Engineer: The target is a DNA alkylation repair protein from Gemmatimonadota, possibly a single domain of it: MSPFVQARQLNPEAGSHPVSGDPREVRAALRADERSRREFPYYEARYGARGARFGASDGAWIATLAEHGQEGVDRQVLWLGEVLSCRGMPRWLLEHHLELLHDELVEALPERREGYAKLLGAAGLLRSQRHARLGEDDFLALARGFEDEVGPEWSRRLRGMGGILVAAVVDEKLGIDRAVPVLREWAADPSRFPPTWIAAVGRTLHAARARVGVTPPGEAGPTRPGFPR

The starting design is a 91-residue minibinder: MSDETLEEIIGFDDDDGLEGVDFDEVLEKLAEIRGYDDEEDEEAKQAYWDLFLHIAKFEIKYEALKEAGDEEGIKELEEAFRKFVREFLSQ

A model of the two together, with the target as the first chain:
């Protein structure tokens, strides 16, 4: 098999950019995607099978980043994170996905573990930027507050949705202006959700905004050059 | 394409279901039957990737259902897998 294929070969709706053509890396991307979709039912509920096809091709693309230095990997991950956040997938989801993808890639190709470790470095950068705006304890408390408001049935059906809502506010504070509006369009849709859920969404976003602090100069993680949107 | 050919490709009788399936071996057998292993033919290469993705998704779904202990889901997946292979062979 060629070490590279076009992304459209894995997902007909994707472009022609190169992604991994190694079946072992592609299978690892598929495994990581399935695990992310199990962890966050939001993916299937909002994006369905079409989203799974993009998840696979994006994972195969991320696998190719192992050949770059850490700075290059970080730059590409920050760009991808912004793109996904603007589409309703806050960077917190990518943080988790990079860890799953790393684990699956190392399992499939342990001889390349040093290259794949840079994906964990990039996940750490995302995490450190999030923690600079909202510490983990506060993040989890806000997410639990949402889950308590909507009740155990909703919290099981859309596991992780509280965290997704809080993460969108963090992304907004990091300068991703569309993160909250694009998420709210889905999460507060009255054709999908009852008024009590929609009210909980609004209260959670408000509480998160009140808790995310003003970032003092120099305390945010380094601002890396991003690709244009 | 006969049920005997289907069982030969899947590699196991009904008693083991998906537990006995070697998904890599099924992929190789199906790809050989259709001539998808021609690296000089771009259409064959794409067909191989389409087949690979389908087979891999069945295997991964099976692993997830086993982890969940979802015996009904496993039975449904097995039926879907047999249907997929049967339809693939009849084209």
């Amino acid at each position: 098999m060629s070490p590279f294929v076009q992304a459209r070969q894995l997902n007909p709706e994707a472009g022609s950019h190169p992604v991994s053509g190694d079946p072992r890396e592609v299978r690892a991307a598929l495994r990581a995607d399935e695990r992310s979709r199990r962890e966050f039912p939001y993916y299937e509920a909002r994006y369905g099978a079409r989203g799974a096809r993009f998840g696979a091709s994006d994972g195969a693309w991320i696998a190719t980043l192992a050949e770059h230095g850490q700075e290059g990997v970080d730059r590409q991950v920050l760009w991808l994170g912004e793109v996904l956040s603007c589409r309703g997938m806050p960077r917190w989801l990518l943080e988790h996905h990079l860890e799953l993808l790393h684990d699956e890639l190392v399992e499939a190709l342990p001889e390349r573990r040093e290259g794949y470790a840079k994906l964990l470095g990039a996940a750490g950068l995302l995490r450190s930027q999030r923690h600079a705006r909202l510490g983990e304890d506060d993040f989890l408390a806000l997410a639990r507050g949402f889950e308590d408001e909507v009740g155990p049935e909703w919290s099981r059906r859309l596991r992780g949705m509280g965290g997704i809502l809080v993460a969108a506010v963090v992304d907004e504070k990091l300068g991703i202006d569309r993160a909250v509006p694009v998420l709210r369009e889905w999460a507060a849709d009255p054709s999908r959700f009852p008024p009590t859920w929609i009210a909980a969404v609004g209260r959670t976003l408000h509480a998160a905004r009140a808790r995310v602090g003003v970032t003092p100069p120099g305390e945010a993680g380094p601002t890396r050059p991003g690709f244009p949107r | 394409m006969s049920d005997e050919t289907l069982e030969e490709i899947i590699g196991f009788d009904d008693d083991d279901g998906l537990e006995g399936v070697d998904f890599d071996e099924v992929l190789e057998k199906l790809a050989e039957i259709r001539g998808y292993d021609d690296e000089e033919d771009e259409e064959a290469k794409q067909a191989y990737w389409d087949l690979f993705l389908h087979i891999a998704k069945f295997e991964i779904k099976y692993e997830a259902l086993k982890e969940a202990g979802d015996e009904e889901g496993i039975k449904e997946l097995e039926e879907a897998f047999r249907k997929f292979v049967r339809e693939f062979l009849s084209q």

Where is the site?

Analyst: Near the target's N-terminus, where Met1, Val5, Leu10, Pro23, Val26 and Leu30 offer nonpolar surface beside the charged Arg27, Arg31, Glu34 and Arg38. The binder meets it mainly with helix 3. All structures and binding effects here are model predictions, not laboratory measurements.

Engineer: What does p.Lys45Gln + p.Ala64Arg do in binder helix 3?

Analyst: It is expected to help. Ala64 hardly reaches the target, whereas arginine forms a salt bridge with target Glu34 and lies against Arg38, despite their like charges. Gln45 only grazes the target. Binder Glu39 gains a hydrogen bond to Met1's backbone, while Glu67 loses its bridge to Arg38. The added reach at 64 may matter, though neither mutation is isolated. This becomes the incumbent.

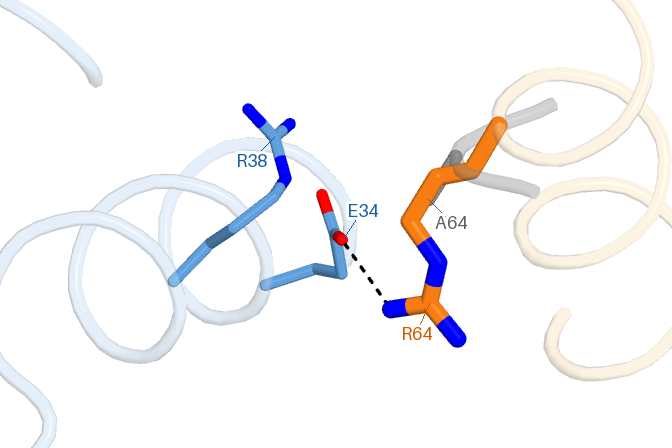
Binder p.Ala64Arg beside target Glu34 and Arg38, with the old side chain gray, the new orange and target residues blue. These views use one predicted model apiece and draw its polar contacts as dashes; the description keeps to bonds found in a majority of the models.

Engineer: And p.Gln46Gly + p.Glu59Asp, in the same helix?

Analyst: The modelled interaction gets weaker. Glycine gives up Gln46's packing and hydrogen bond with target Gln9. Aspartate keeps Glu59's charge but loses its bridges to target Arg27 and Arg31, probably because it is too short.

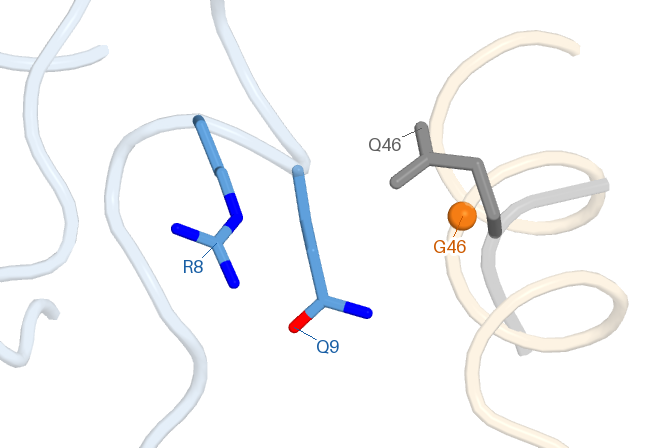
Binder p.Gln46Gly beside target Arg8 and Gln9.

Engineer: What about p.Phe52Trp + p.Glu63Pro?

Analyst: That is expected to hurt badly, and no reliable bound arrangement emerges. In the incumbent, Phe52 rests on target Pro23, Val26 and Arg27, and Glu63 pairs with Arg31. Tryptophan may be too bulky, while proline removes the charge and could distort helix 3.

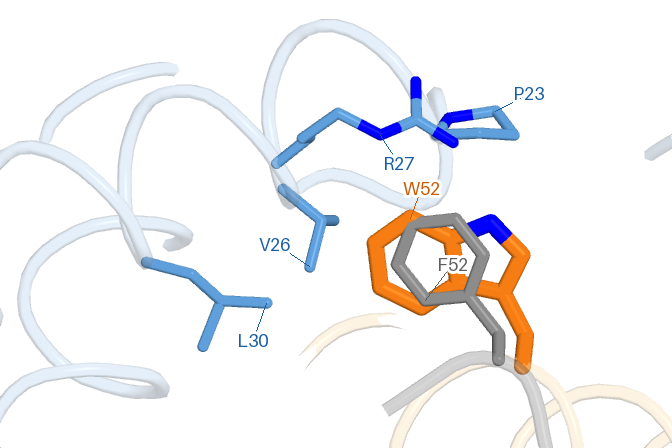
Binder p.Phe52Trp with target Pro23, Val26, Arg27 and Leu30.

Engineer: How does p.Trp49Ser + p.Ile60Trp fare?

Analyst: The modelled interaction gets far weaker, with the binder's placement uncertain. Serine cannot cover the patch Trp49 spans, including target Val5, Leu10, Pro23 and Val26. Tryptophan may also crowd Ile60's place against target Leu30, Arg31 and Glu34.

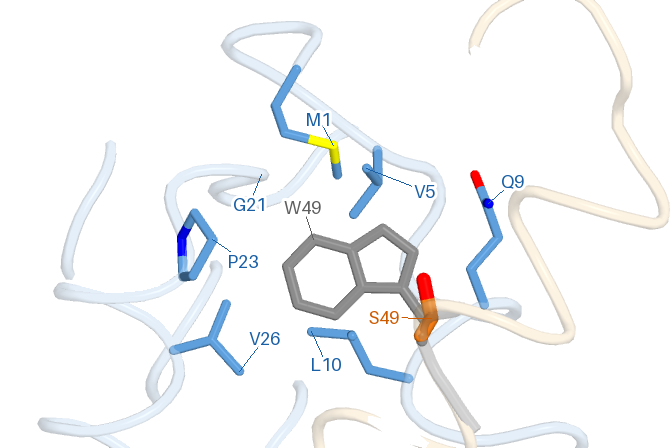
Binder p.Trp49Ser, overlaid on the earlier pose, with target Val5, Leu10, Pro23 and Val26.

Engineer: And p.Ile60Leu + p.Glu63Lys?

Analyst: Expect it to hurt greatly. Leucine keeps isoleucine's partners, but lysine puts positive charge beside target Arg31, where glutamate made a salt bridge. Binder Glu59 also loses Arg27. Charge reversal is the likelier cause.

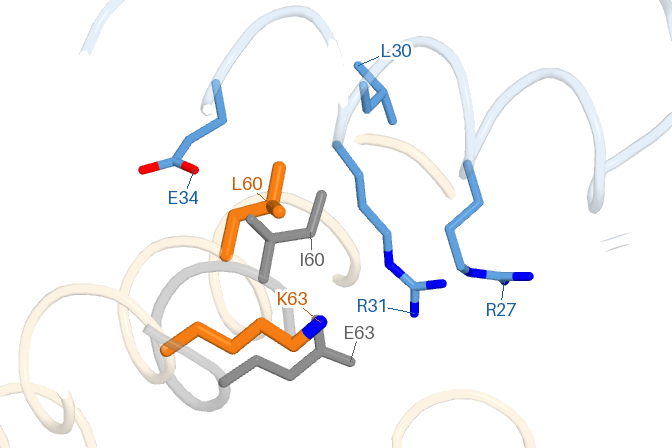
Binder p.Ile60Leu + p.Glu63Lys with target Arg27, Leu30, Arg31 and Glu34.

Engineer: What comes of p.Glu39Phe + p.Arg64Gln?

Analyst: A weaker modelled interaction. In the binder's loop, Phe39 lies against target Met1, but its side chain cannot replace glutamate's hydrogen bond. Neutral Gln64 trades the bridge with target Glu34 for a hydrogen bond and no longer leans on Arg38.

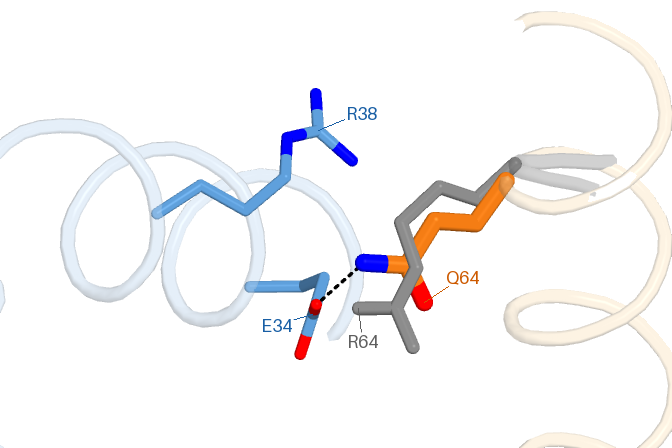
Binder p.Arg64Gln beside target Glu34 and Arg38.

Engineer: And p.Leu27Val + p.Asp37Leu, in helix 2 and the following loop?

Analyst: This pair is expected to help. Valine nestles against target Arg27, where leucine had no lasting contact; position 37 has none before or after. Binder Arg34 gains a hydrogen bond to target Gly21's backbone, though Gln46 loses its packing on Gln9. Perhaps the smaller valine lets helix 2 settle closer. This is the new incumbent.

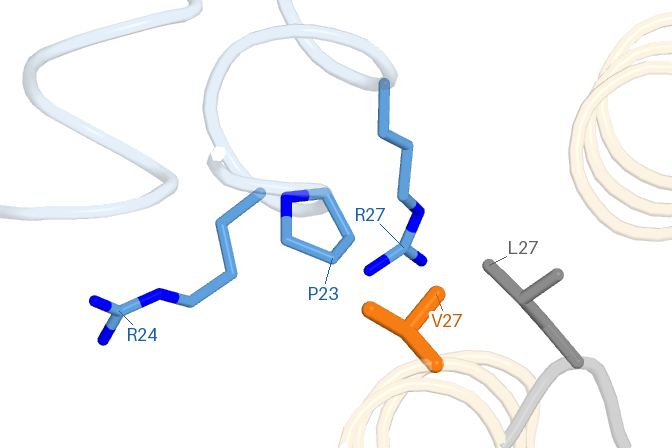
Binder p.Leu27Val, with the old binder overlaid on the new pose, beside target Pro23, Arg24 and Arg27.

Engineer: What does p.Arg34Trp + p.Glu59Trp do?

Analyst: It makes the modelled interaction much weaker. Trp34 touches target Val5 but forfeits arginine's contact with Met1 and hydrogen bond to Gly21. Trp59 merely brushes target Arg27 and Arg31, which glutamate bridged. Bulk seems a poor substitute for these polar contacts.

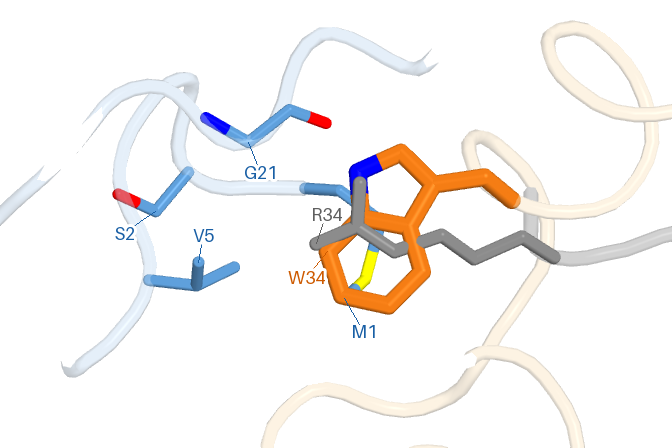
Binder p.Arg34Trp with target Met1, Ser2, Val5 and Gly21.

Engineer: And p.Arg34His + p.Phe52Met?

Analyst: These are expected to hurt severely. The shorter histidine loses steady contact with the target. Methionine keeps only target Val26 among Phe52's partners, suggesting that a flat ring fits better. Binder Val27 and Glu59 also let go of target Arg27.

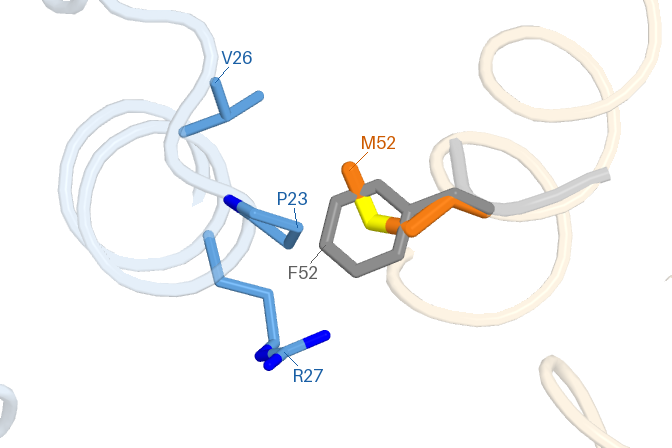
Binder p.Phe52Met with target Pro23, Val26 and Arg27.

Engineer: How about p.Ala31Pro + p.Gly35Val in helix 2?

Analyst: The modelled interaction weakens. Proline meets target Pro23 more fully than alanine, while valine, like glycine, skims Met1. However, binder Glu39 loses Met1 and Phe52 loses Arg27. Proline may disturb the helix and shift its neighbours.

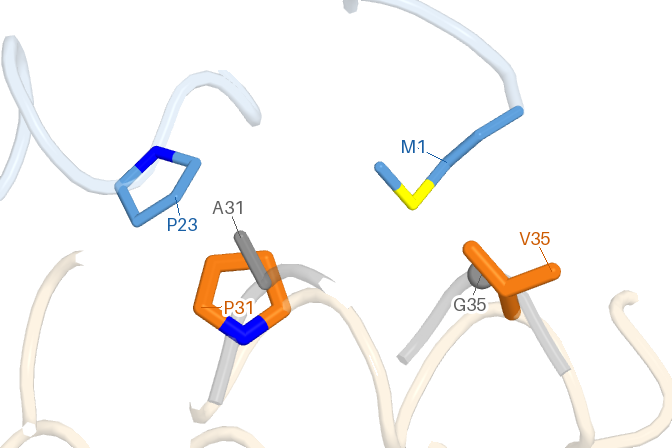
Binder p.Ala31Pro + p.Gly35Val beside target Met1 and Pro23.

Engineer: And p.Leu53Tyr + p.Arg64Lys?

Analyst: The variant is expected to hurt. Tyrosine keeps target Leu30 but exchanges Leu10 for Arg53, while lysine retains the bridge to Glu34. Binder Glu42 and Asp50 gain bridges to target Arg8 and Arg53, and Glu39 loses its hydrogen bond to Met1. Those gains leave the result only partly explained.

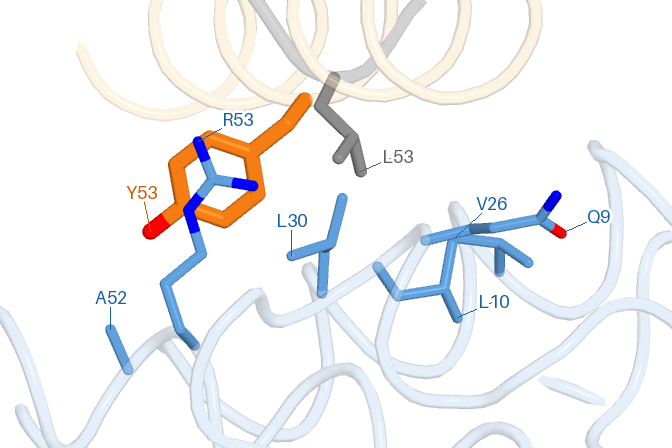
Binder p.Leu53Tyr with target Leu10, Leu30 and Arg53.

Engineer: What about p.Trp49Phe + p.Glu63Leu?

Analyst: The modelled interaction weakens sharply. The smaller ring picks up target Gln9 but loses Gly21 and Pro23, and leucine cannot pair with Arg31. Binder Gln46 and Leu53 lose contacts too, and Glu67's regained bridge to target Arg38 apparently cannot compensate.

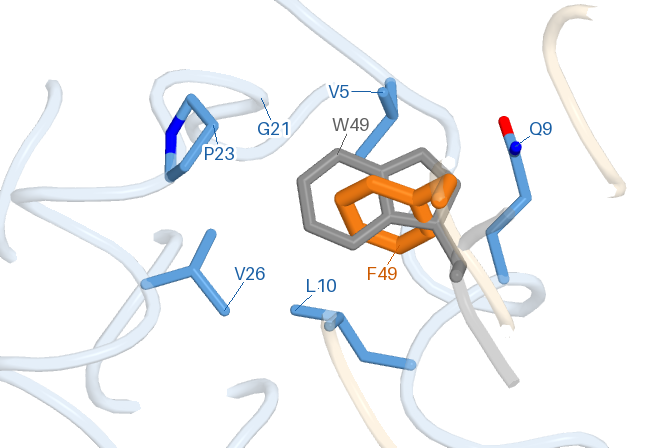
Binder p.Trp49Phe with target Val5, Gln9, Leu10, Gly21, Pro23 and Val26.

Engineer: And p.Ile10Leu + p.Ser90Ala, in helices 1 and 4?

Analyst: They are expected to help, making this the incumbent. Neither position steadily touches the target before or after, so contacts offer no explanation. Both new residues favor helices, which might steady the fold.

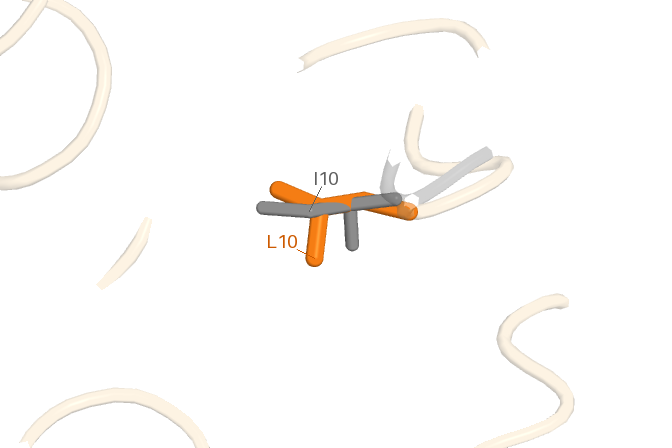
Binder p.Ile10Leu, with no target residue near enough to draw.

Engineer: What follows from p.Ile9Leu + p.Arg34Lys?

Analyst: The modelled interaction gets weaker. Position 9 stays off the interface. Arg34 lies against target Met1, Gly21 and Pro23 and hydrogen-bonds to the backbones of Ser2 and Gly21; lysine keeps only Pro23. Arginine's broad hydrogen-bonding head probably matters beyond its charge.

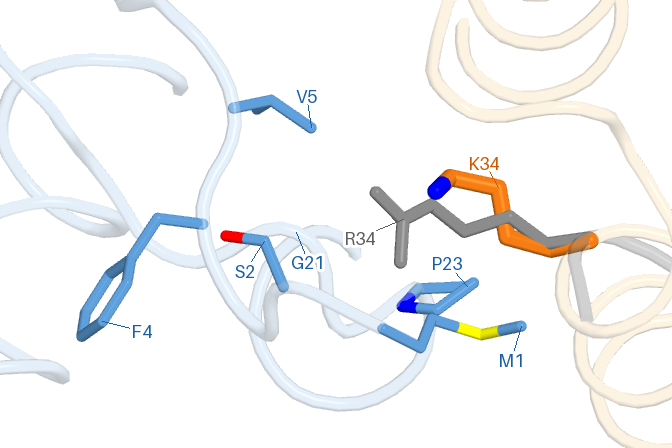
Binder p.Arg34Lys with target Met1, Ser2, Gly21 and Pro23.

Engineer: And p.Val21Ile + p.Leu30Phe, in a loop and helix 2?

Analyst: Expect them to hurt. Neither position holds the target in either design, yet binder Val27 loses target Arg24 and Arg27, and Ala31 loses Pro23. The larger side chains may displace helix 2.

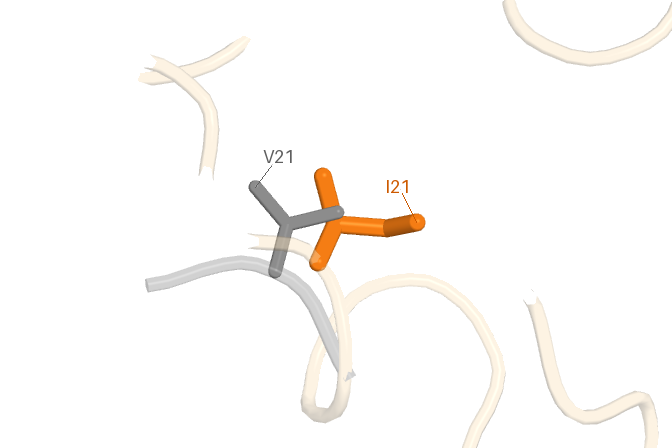
Binder p.Val21Ile, with no target residue within drawing range.

Engineer: What about p.Asp14Leu + p.Ala80Glu, in a loop and helix 4?

Analyst: The modelled interaction is essentially unchanged. Both positions remain off the interface. Binder Lys57 gains target Leu30 while Val27 loses Arg24, and the incumbent stays.

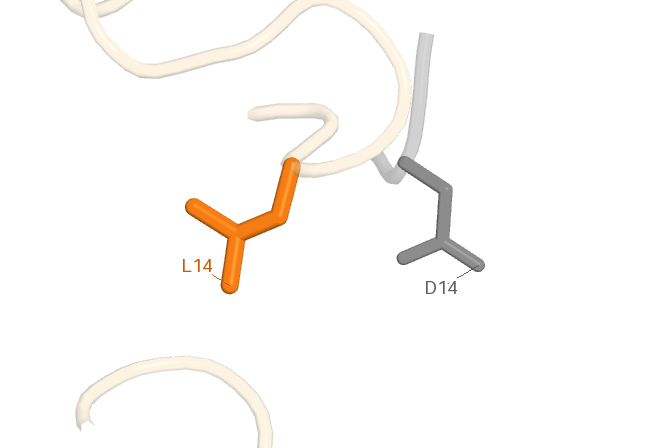
Binder p.Asp14Leu, with the old binder overlaid on the new pose and no target residue close enough to show.

Engineer: Which design is best overall?

Analyst: The one carrying p.Ile10Leu + p.Leu27Val + p.Asp37Leu + p.Lys45Gln + p.Ala64Arg + p.Ser90Ala. Its modelled interaction is far stronger than the starting design's, with a confidently predicted interface: MSDETLEEILGFDDDDGLEGVDFDEVVEKLAEIRGYLDEEDEEAQQAYWDLFLHIAKFEIKYERLKEAGDEEGIKELEEAFRKFVREFLAQ

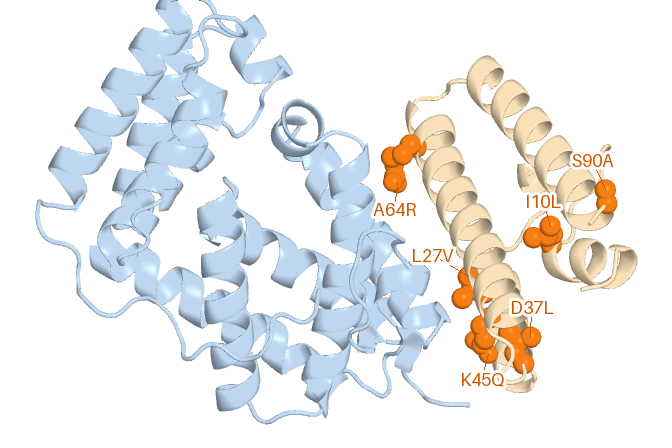
The final complex, with the target pale blue, the binder pale orange and side chains differing from the start as orange spheres.

Engineer: What does this target want from a binder?

Analyst: Mutations come in pairs, so individual preferences are inferences. The predictions favor a nonpolar centre on helix 3: Trp49 and Phe52 over the target's Pro23 and Val26 patch, with Leu53 and Ile60 against Leu30. They favor long acidic side chains at binder 59 and 63 facing target Arg27 and Arg31, and arginine at 64 reaching Glu34. Binder Arg34, Glu39 and Gln46 supply hydrogen bonds to the target's backbone, while compact Val27 and Ala31 let helix 2 sit close. They disfavor resizing the central aromatics, shortening or removing those acids, positive charge at 63, replacing Arg34, and proline in the contacting helices.